Biochemist: How does a binder grip a surface where greasy side chains lie among charged ones, covering the first without stranding the second away from water? That is the problem on this largely helical face of an ABM domain-containing protein from Herpotrichiellaceae.

The target sequence is: MATPSQLFNPVAQTTLLVTIYISPTDLPAFLTAMRPCWQACSREPECIFFDVHHSASEPGTIQLVEVWTKDEKWFQEHQLTKSYYEPYLKITEPMWVKPRKMEYFERLGGWCYVDGKYLEGVQVT

The starting nanobody is: QVQLVESGGGSVQAGGSLRLSCAASGNISSIKTMGWFRQAPGKEREGVAALRTGSGNTYYADSVKGRFTVSLDNAKNTVYLQMNSLKPEDTALYYCAAVNYFLYDFRPPAEYYKYWGQGTQVTVSA

This is the structural model for those sequences.
């Protein structure tokens, strides 16, 4: 009988979804505090994707979509030790109206696509 | 390695106060979060309070908010739990815990904390 991983074609990469809930009036300050942390994460060799989204239907709800070349245990035990999280968390944690949600997903081979236009019209830095 | 040693437990009448201490030693510069857990007989271990060592941000379980205060003395590498207005329901073995990464939620299951003390007993009599 096939295991769940044998029924799918997973790759050695993890998608991390982080949902953050703040007052909409805090969004500019939140993004300012997040920028250095986001930049540091995006330069890590294990980080291959990191987008920041704001919910279209729930003002103040932010979702981070991150892809890392390591699993959940590594992310918690190695990536989350980085000191550059401290200034971001110090400023932004008081803004949270409820706890963040973090969700880890395996990426499935054969189901990955990105168009060459992905970065058109957006500021990368 | 990090070692945690709790002290300050004991017996007190309801309405009284105690202060627990957790002295940390070893490779403590890496510790990002410290917290207090408790376990009463026949119950599951539950998170009581937590603190981020760098920012000082704190979190409390609803059952202890307003009565308990967690604090850190960086010079002594010691975390305190000041427990006021104690109730018989606070009777438990209290544990200090720590971890070297930024937990996403300060109240996650105990399994996310890496280092543990051996515990100190608090008994609150009616």

Structural biologist: All the structures and outcomes here are computed, from predicted complexes assessed at the interface, and none is measured. Numbering runs sequentially along each chain, with no antibody scheme. Each candidate is made from the best design so far, the incumbent, and compared with it.

Biochemist: What happens with the binder mutations Ser55→Asn in CDR2 and Tyr101→Phe in CDR3?

Structural biologist: That candidate scores far below the starting design, and the model cannot place it reliably. Originally, Ser55 hydrogen-bonds to the target's Glu86 through a backbone contact and rests against Lys90, while Tyr101 covers target Gln76, Glu77, Leu80 and Thr81. Either the added bulk or the missing hydroxyl could be responsible.

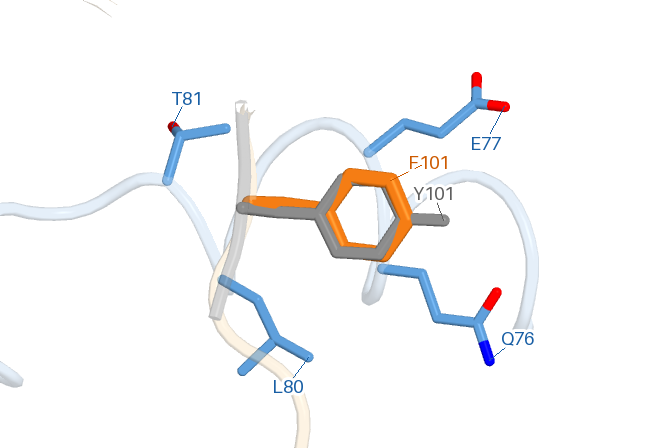
Tyr101→Phe, laid onto the earlier pose near target Gln76, Glu77, Leu80 and Thr81, with the old side chain gray, the new one orange and target residues blue. In every panel, a dashed line is a polar contact in that particular model; the text counts only contacts that most of the models share.

Biochemist: And Ser55→Asp with Arg107→Lys in CDR3?

Structural biologist: Predicted binding is much weaker, with no dependable pose. Aspartate would bring negative charge near the target's Glu86 and Glu93, a plausible liability. Binder Arg107 has no consistent target contact, but its mutation cannot be cleared of blame.

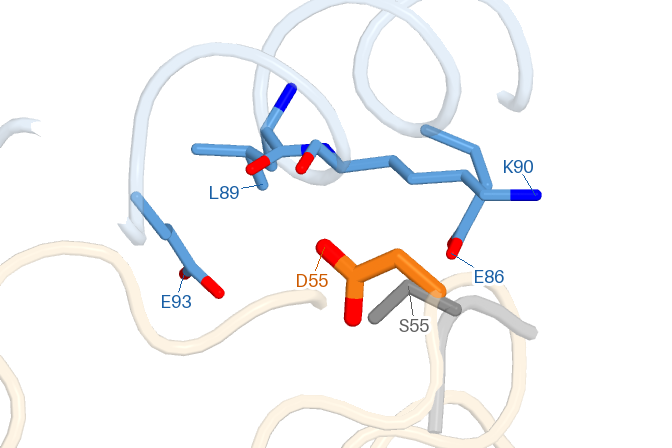
Ser55→Asp, laid onto the earlier pose near target Glu86, Lys90 and Glu93.

Biochemist: What about Asn57→Ser, in CDR2?

Structural biologist: It scores far below the incumbent, and its placement is uncertain. Asn57 hydrogen-bonds to the target's Glu93, and serine may be too short to reach.

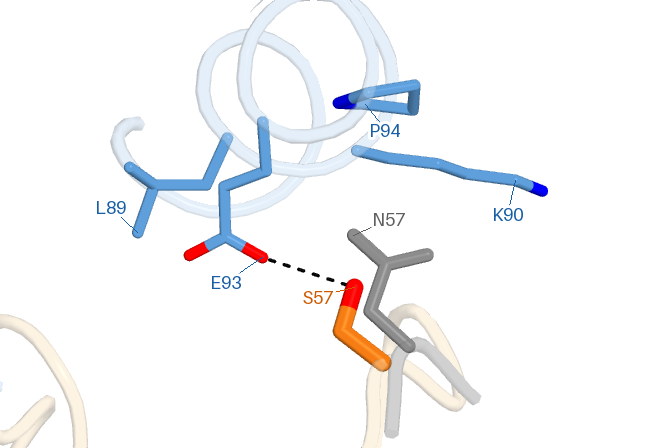
Asn57→Ser beside target Lys90, Glu93 and Pro94.

Biochemist: How does Asn57→Tyr fare with Tyr112→His in CDR3?

Structural biologist: This pair scores above the starting design and becomes the incumbent. Tyr57 gives up the asparagine's hydrogen bond but lies against target Glu93 and Trp96, and binder Ser55 switches its bond from Glu86 to Glu93. His112 contacts and hydrogen-bonds to target Gln76, which the tyrosine only grazed. Both changes look useful, though neither can take the credit alone.

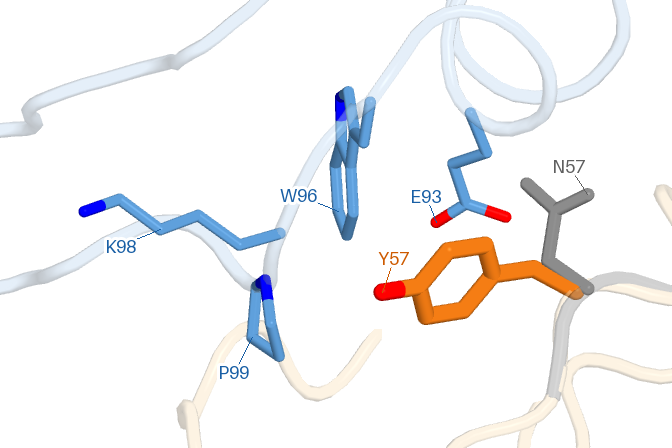
Asn57→Tyr near target Glu93 and Trp96, with the old binder laid onto the new pose.

Biochemist: Then Tyr57→Phe?

Structural biologist: Predicted binding is far weaker, and no trustworthy pose emerges. Tyr57 leans on the target's Glu93 and Trp96, and only its hydroxyl is removed. That group has no identified hydrogen bond, so the contacts don't explain the size of the loss. With the asparagine and serine results, it suggests a need for both reach and a polar tip.

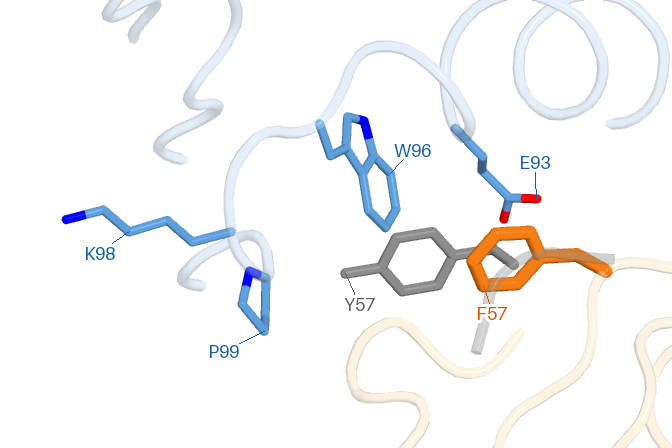
Tyr57→Phe beside target Glu93, Trp96 and Pro99.

Biochemist: What of Gly54→Asn in CDR2 together with Phe106→Leu in CDR3?

Structural biologist: The candidate falls far below the incumbent, without a credible docking. Gly54 only brushes target Glu86 and Lys90, and Phe106 makes no lasting contact with the target. Either may help shape its loop, but the paired mutations leave that open.

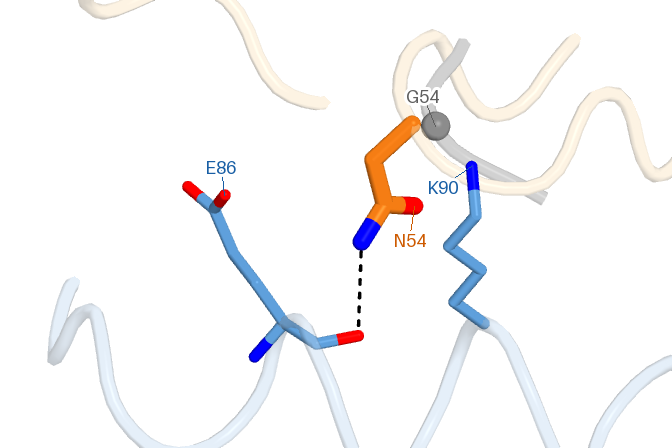
Gly54→Asn near target Glu86 and Lys90.

Biochemist: And Ser55→Gln by itself?

Structural biologist: It scores far below the incumbent, and the pose is unresolved. Ser55 nestles against the target's Lys90 and Glu93, hydrogen-bonding to the latter. Glutamine can form hydrogen bonds too, so I infer that its length is the trouble.

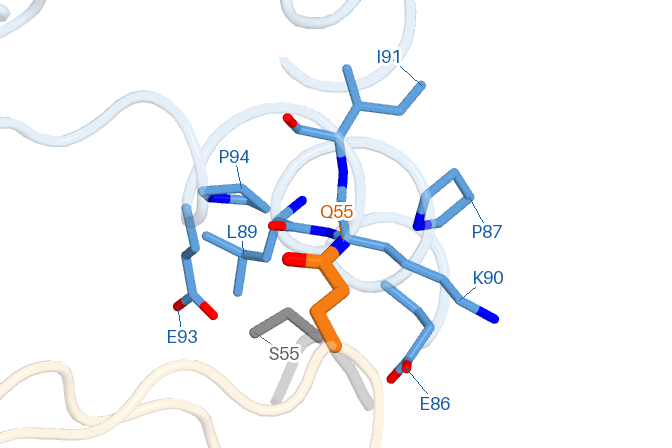
Ser55→Gln, laid onto the earlier pose near target Glu86, Lys90 and Glu93.

Biochemist: What does Tyr104→Gln do in the binder's CDR3?

Structural biologist: Predicted binding is stronger, and the mutation is kept. The tyrosine lay against target Leu80, Arg100 and Met102. Glutamine retains Leu80 and Met102, trades Arg100 for Phe75, and hydrogen-bonds to the target's own Tyr104. A slim side chain with a polar end seems to suit this greasy patch with a hydroxyl in it. Elsewhere, binder Lys114 loses both a salt bridge to target Glu77 and an unfavorable approach to Lys73.

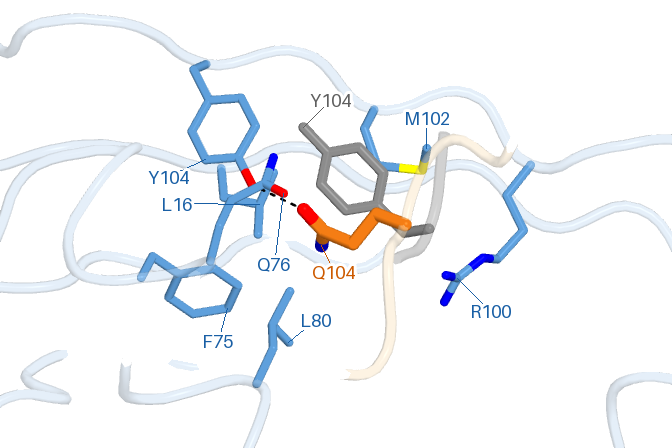
Binder Tyr104→Gln among target Phe75, Leu80, Arg100, Met102 and Tyr104.

Biochemist: And its neighbor, Asp105→Ser?

Structural biologist: That one scores below the incumbent. The aspartate skims target Met102, and the serine skims Pro99 instead. Such faint contacts offer no real explanation.

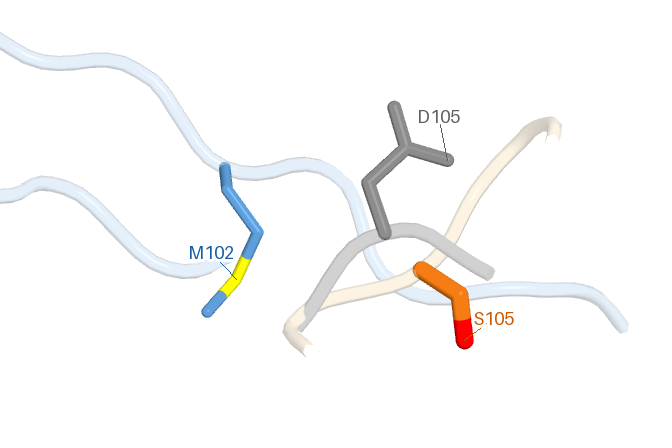
Asp105→Ser near target Met102.

Biochemist: How about Tyr101→Ser?

Structural biologist: It scores above the incumbent and replaces it. The ring's broad coverage of target Gln76, Glu77, Leu80 and Thr81 shrinks to a contact with Leu80, but serine adds a hydrogen bond to the backbone of Gln76. Binder Gln104 also gains contact with target Arg100, and His112 settles against Gln76. One well-placed bond is apparently worth more here than a large surface.

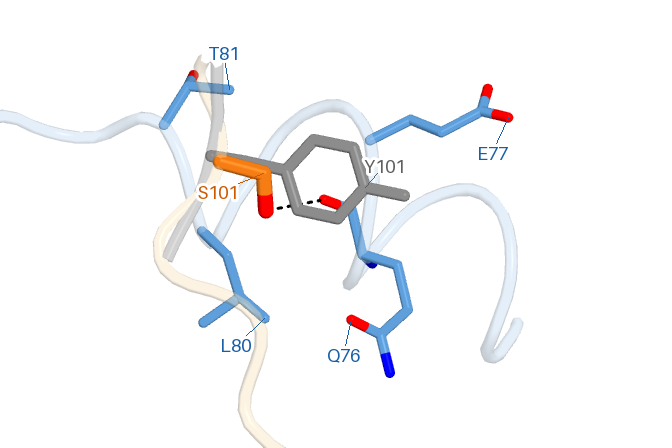
Tyr101→Ser beside target Gln76, Glu77, Leu80 and Thr81.

Biochemist: What comes of Leu103→Asp, also in CDR3?

Structural biologist: Predicted binding is weaker. Leucine makes only glancing contact with target Gln76, Leu80 and Arg100. Aspartate sits more firmly against Gln76 and Leu80, and binder Phe102 gains a backbone hydrogen bond to Arg100. However, binder Gln104 loses Leu80, Arg100 and its bond to target Tyr104. Those losses, or a charge beside greasy Leu80, may outweigh the gains.

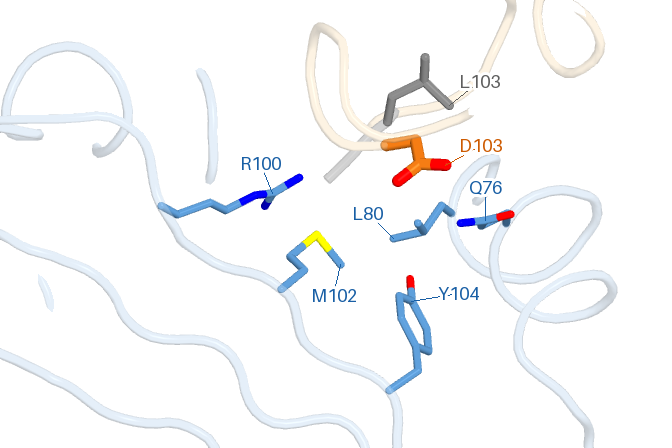
Leu103→Asp near target Gln76, Leu80 and Arg100.

Biochemist: And Leu103→Met?

Structural biologist: Methionine also scores below the incumbent. It just brushes target Gln76 and Leu80, much as leucine does, so the contacts say little. Since charged and nonpolar replacements both lose, leucine's branched shape may be what supports the loop.

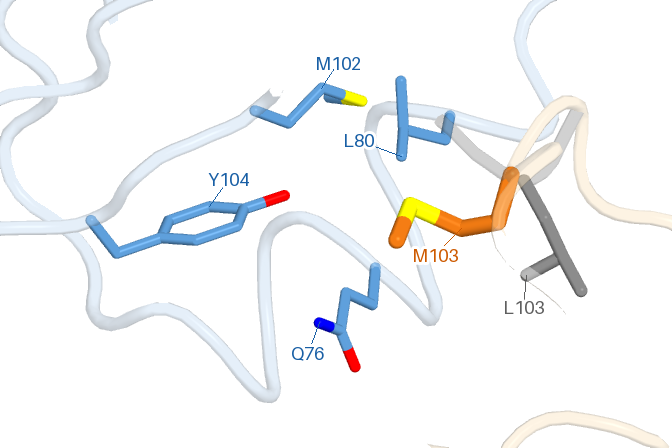
Leu103→Met near target Gln76 and Leu80.

Biochemist: What about Pro108→Gly, further along CDR3?

Structural biologist: Predicted binding is stronger, making this the new incumbent. Neither residue has a regular contact with the target, but binder Gln104 gains a backbone hydrogen bond to target Gln76 while letting go of Arg100. Removing proline's constraint perhaps allows the loop to seat differently.

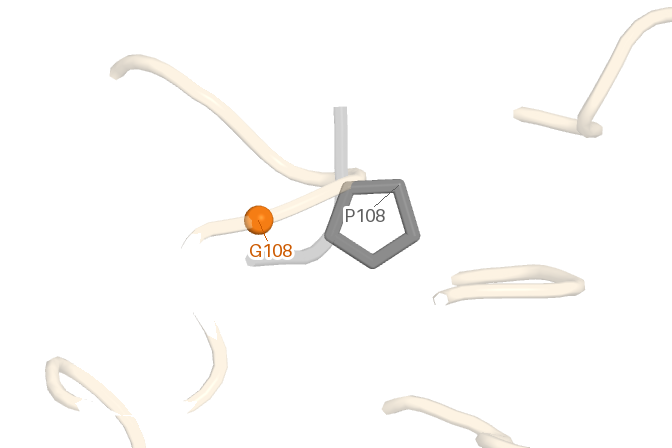
Pro108→Gly, with no target residue close enough to be drawn.

Biochemist: And Ser101→Gly?

Structural biologist: The candidate scores below the incumbent. Serine's bond to the target's Gln76 backbone disappears, and glycine only grazes Leu80 and Thr81. Binder Gln104 loses its backbone bond to Gln76 as well. Serine's advantage therefore seems to involve its hydroxyl as well as its small size.

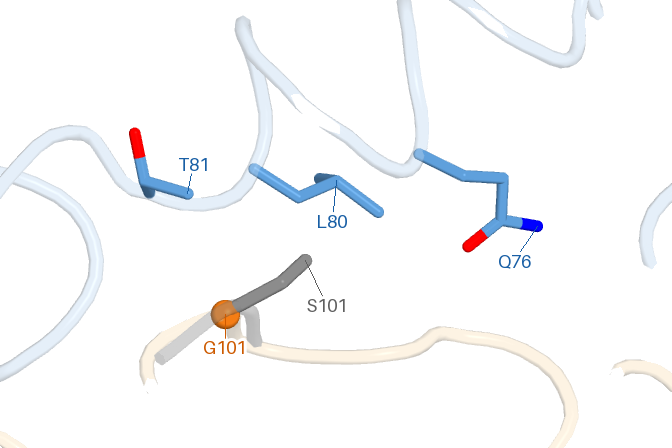
Ser101→Gly beside target Gln76, Leu80 and Thr81.

Biochemist: How does Asp105→Gly turn out?

Structural biologist: Predicted binding is weaker. In this incumbent the aspartate lightly touches target Gln76, whereas glycine has no stable contact. Next door, binder Gln104 loses target Phe75, Leu80 and its backbone bond to Gln76. As serine also loses here, aspartate may help organize the loop.

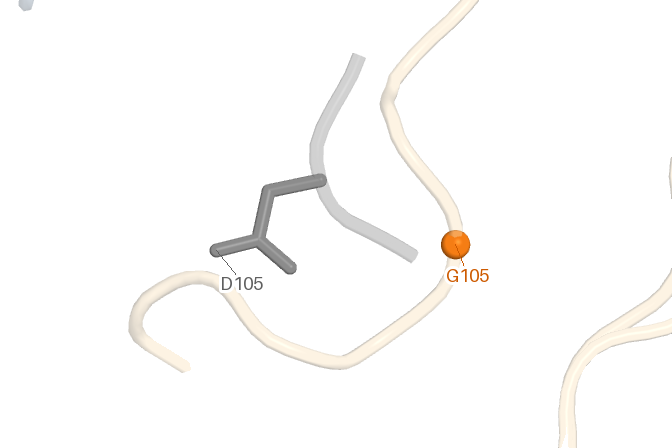
Asp105→Gly, with the old binder laid onto the new pose and no target residue near enough to be drawn.

Biochemist: What happens with Arg52→Lys in CDR2?

Structural biologist: It scores far below the incumbent, with no reliable placement. Arg52 lies against the target's Glu93 and forms a salt bridge with it, despite the like charge of target Arg100 nearby. Lysine keeps the charge, so arginine's reach and flat, multiply hydrogen-bonding end are probably what count.

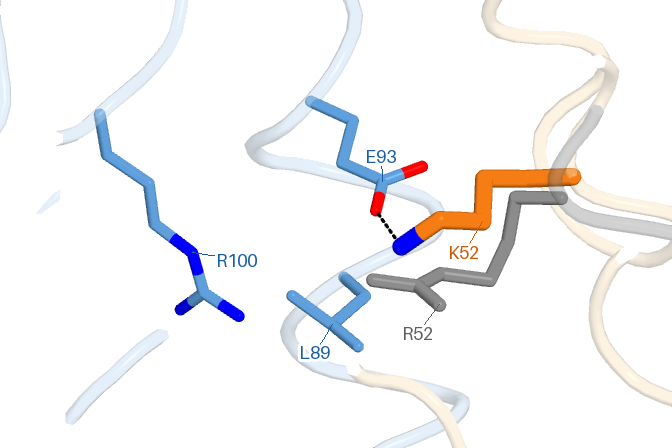
Arg52→Lys near target Leu89, Glu93 and Arg100.

Biochemist: And Ser101→Asn combined with Phe102→Arg?

Structural biologist: Predicted binding is much weaker, and the model finds no convincing pose. In the incumbent, Ser101 bonds to the target's Gln76 backbone, while Phe102 makes a backbone-to-backbone hydrogen bond with Leu80 and rests its ring against Tyr85, Glu86 and Leu89. Arginine would put charge into that largely nonpolar spot, and asparagine might crowd serine's place. Their effects cannot be separated.

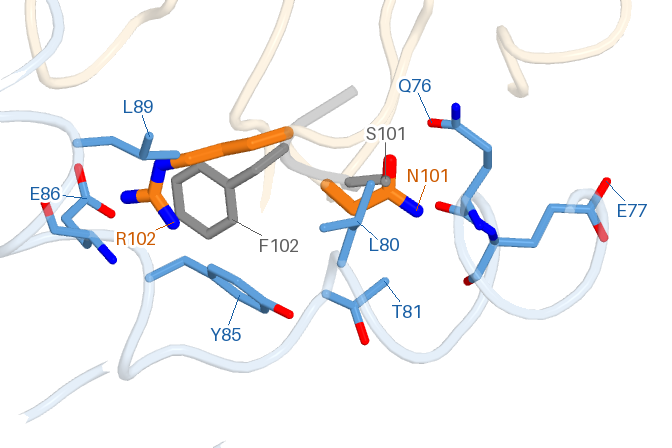
Ser101→Asn and Phe102→Arg, laid onto the earlier pose near target Gln76, Leu80, Tyr85, Glu86 and Leu89.

Biochemist: What about Ser55→Lys?

Structural biologist: That scores far below the incumbent. Serine's contacts with target Lys90 and Glu93, including the hydrogen bond, vanish, and lysine finds no steady partner. Binder Tyr57 gains a backbone bond to Glu93, but Gln104 loses its backbone bond to Gln76. Repulsion from Lys90 may contribute, though size is the simpler inference, since every replacement tried here is larger than serine.

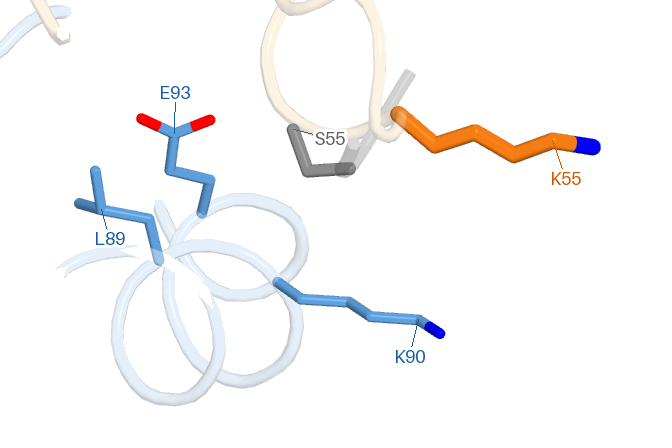
Ser55→Lys beside target Leu89, Lys90 and Glu93.

Biochemist: Which design comes out best overall?

Structural biologist: The one carrying Asn57→Tyr, Tyr101→Ser, Tyr104→Gln, Pro108→Gly and Tyr112→His. It scores far above the start and has a confidently predicted interface, though whether it really binds is unknown.

Its sequence is: QVQLVESGGGSVQAGGSLRLSCAASGNISSIKTMGWFRQAPGKEREGVAALRTGSGYTYYADSVKGRFTVSLDNAKNTVYLQMNSLKPEDTALYYCAAVNSFLQDFRGPAEHYKYWGQGTQVTVSA

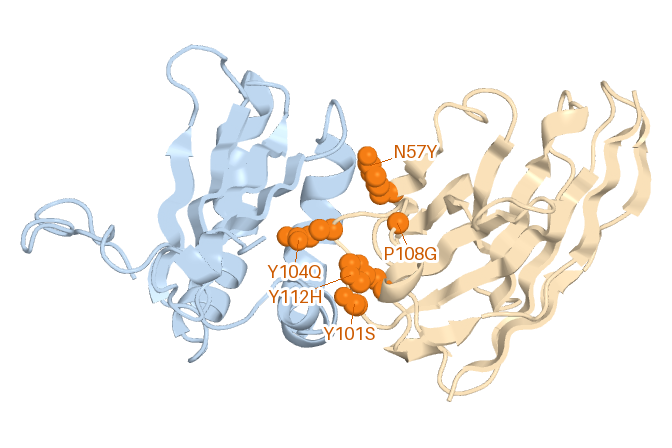
The whole final complex, with the target pale blue, the binder pale orange and side chains that differ from the start shown as orange spheres.

Biochemist: So what does this target want from a binder?

Structural biologist: The predictions favor a grip on two areas. Around target Glu93, they favor CDR2 with arginine at 52 for the salt bridge, a small hydrogen-bonding serine at 55, and tyrosine at 57 reaching Trp96. Binder Lys32 adds a salt bridge to target Glu86 and binder Tyr59 contacts target Pro99, though neither is tested by mutation.

Around target Gln76 and Leu80, they favor compact polar side chains in CDR3: serine at 101 for the Gln76 backbone, and glutamine at 104, which lies against Phe75, Leu80 and Met102 and bonds to Gln76 and target Tyr104. Binder Phe102 supplies a ring for target Tyr85 and Leu89, and binder His112 meets Gln76, although their contributions are never isolated. Binder Leu103, Asp105 and Gly108 are preferred too, possibly for loop shape.

The predictions argue against enlarging binder position 55, stripping the hydroxyl from Tyr57 or Ser101, and exchanging Arg52 for lysine. They also caution against treating a residue as free to change just because it has little contact with the target.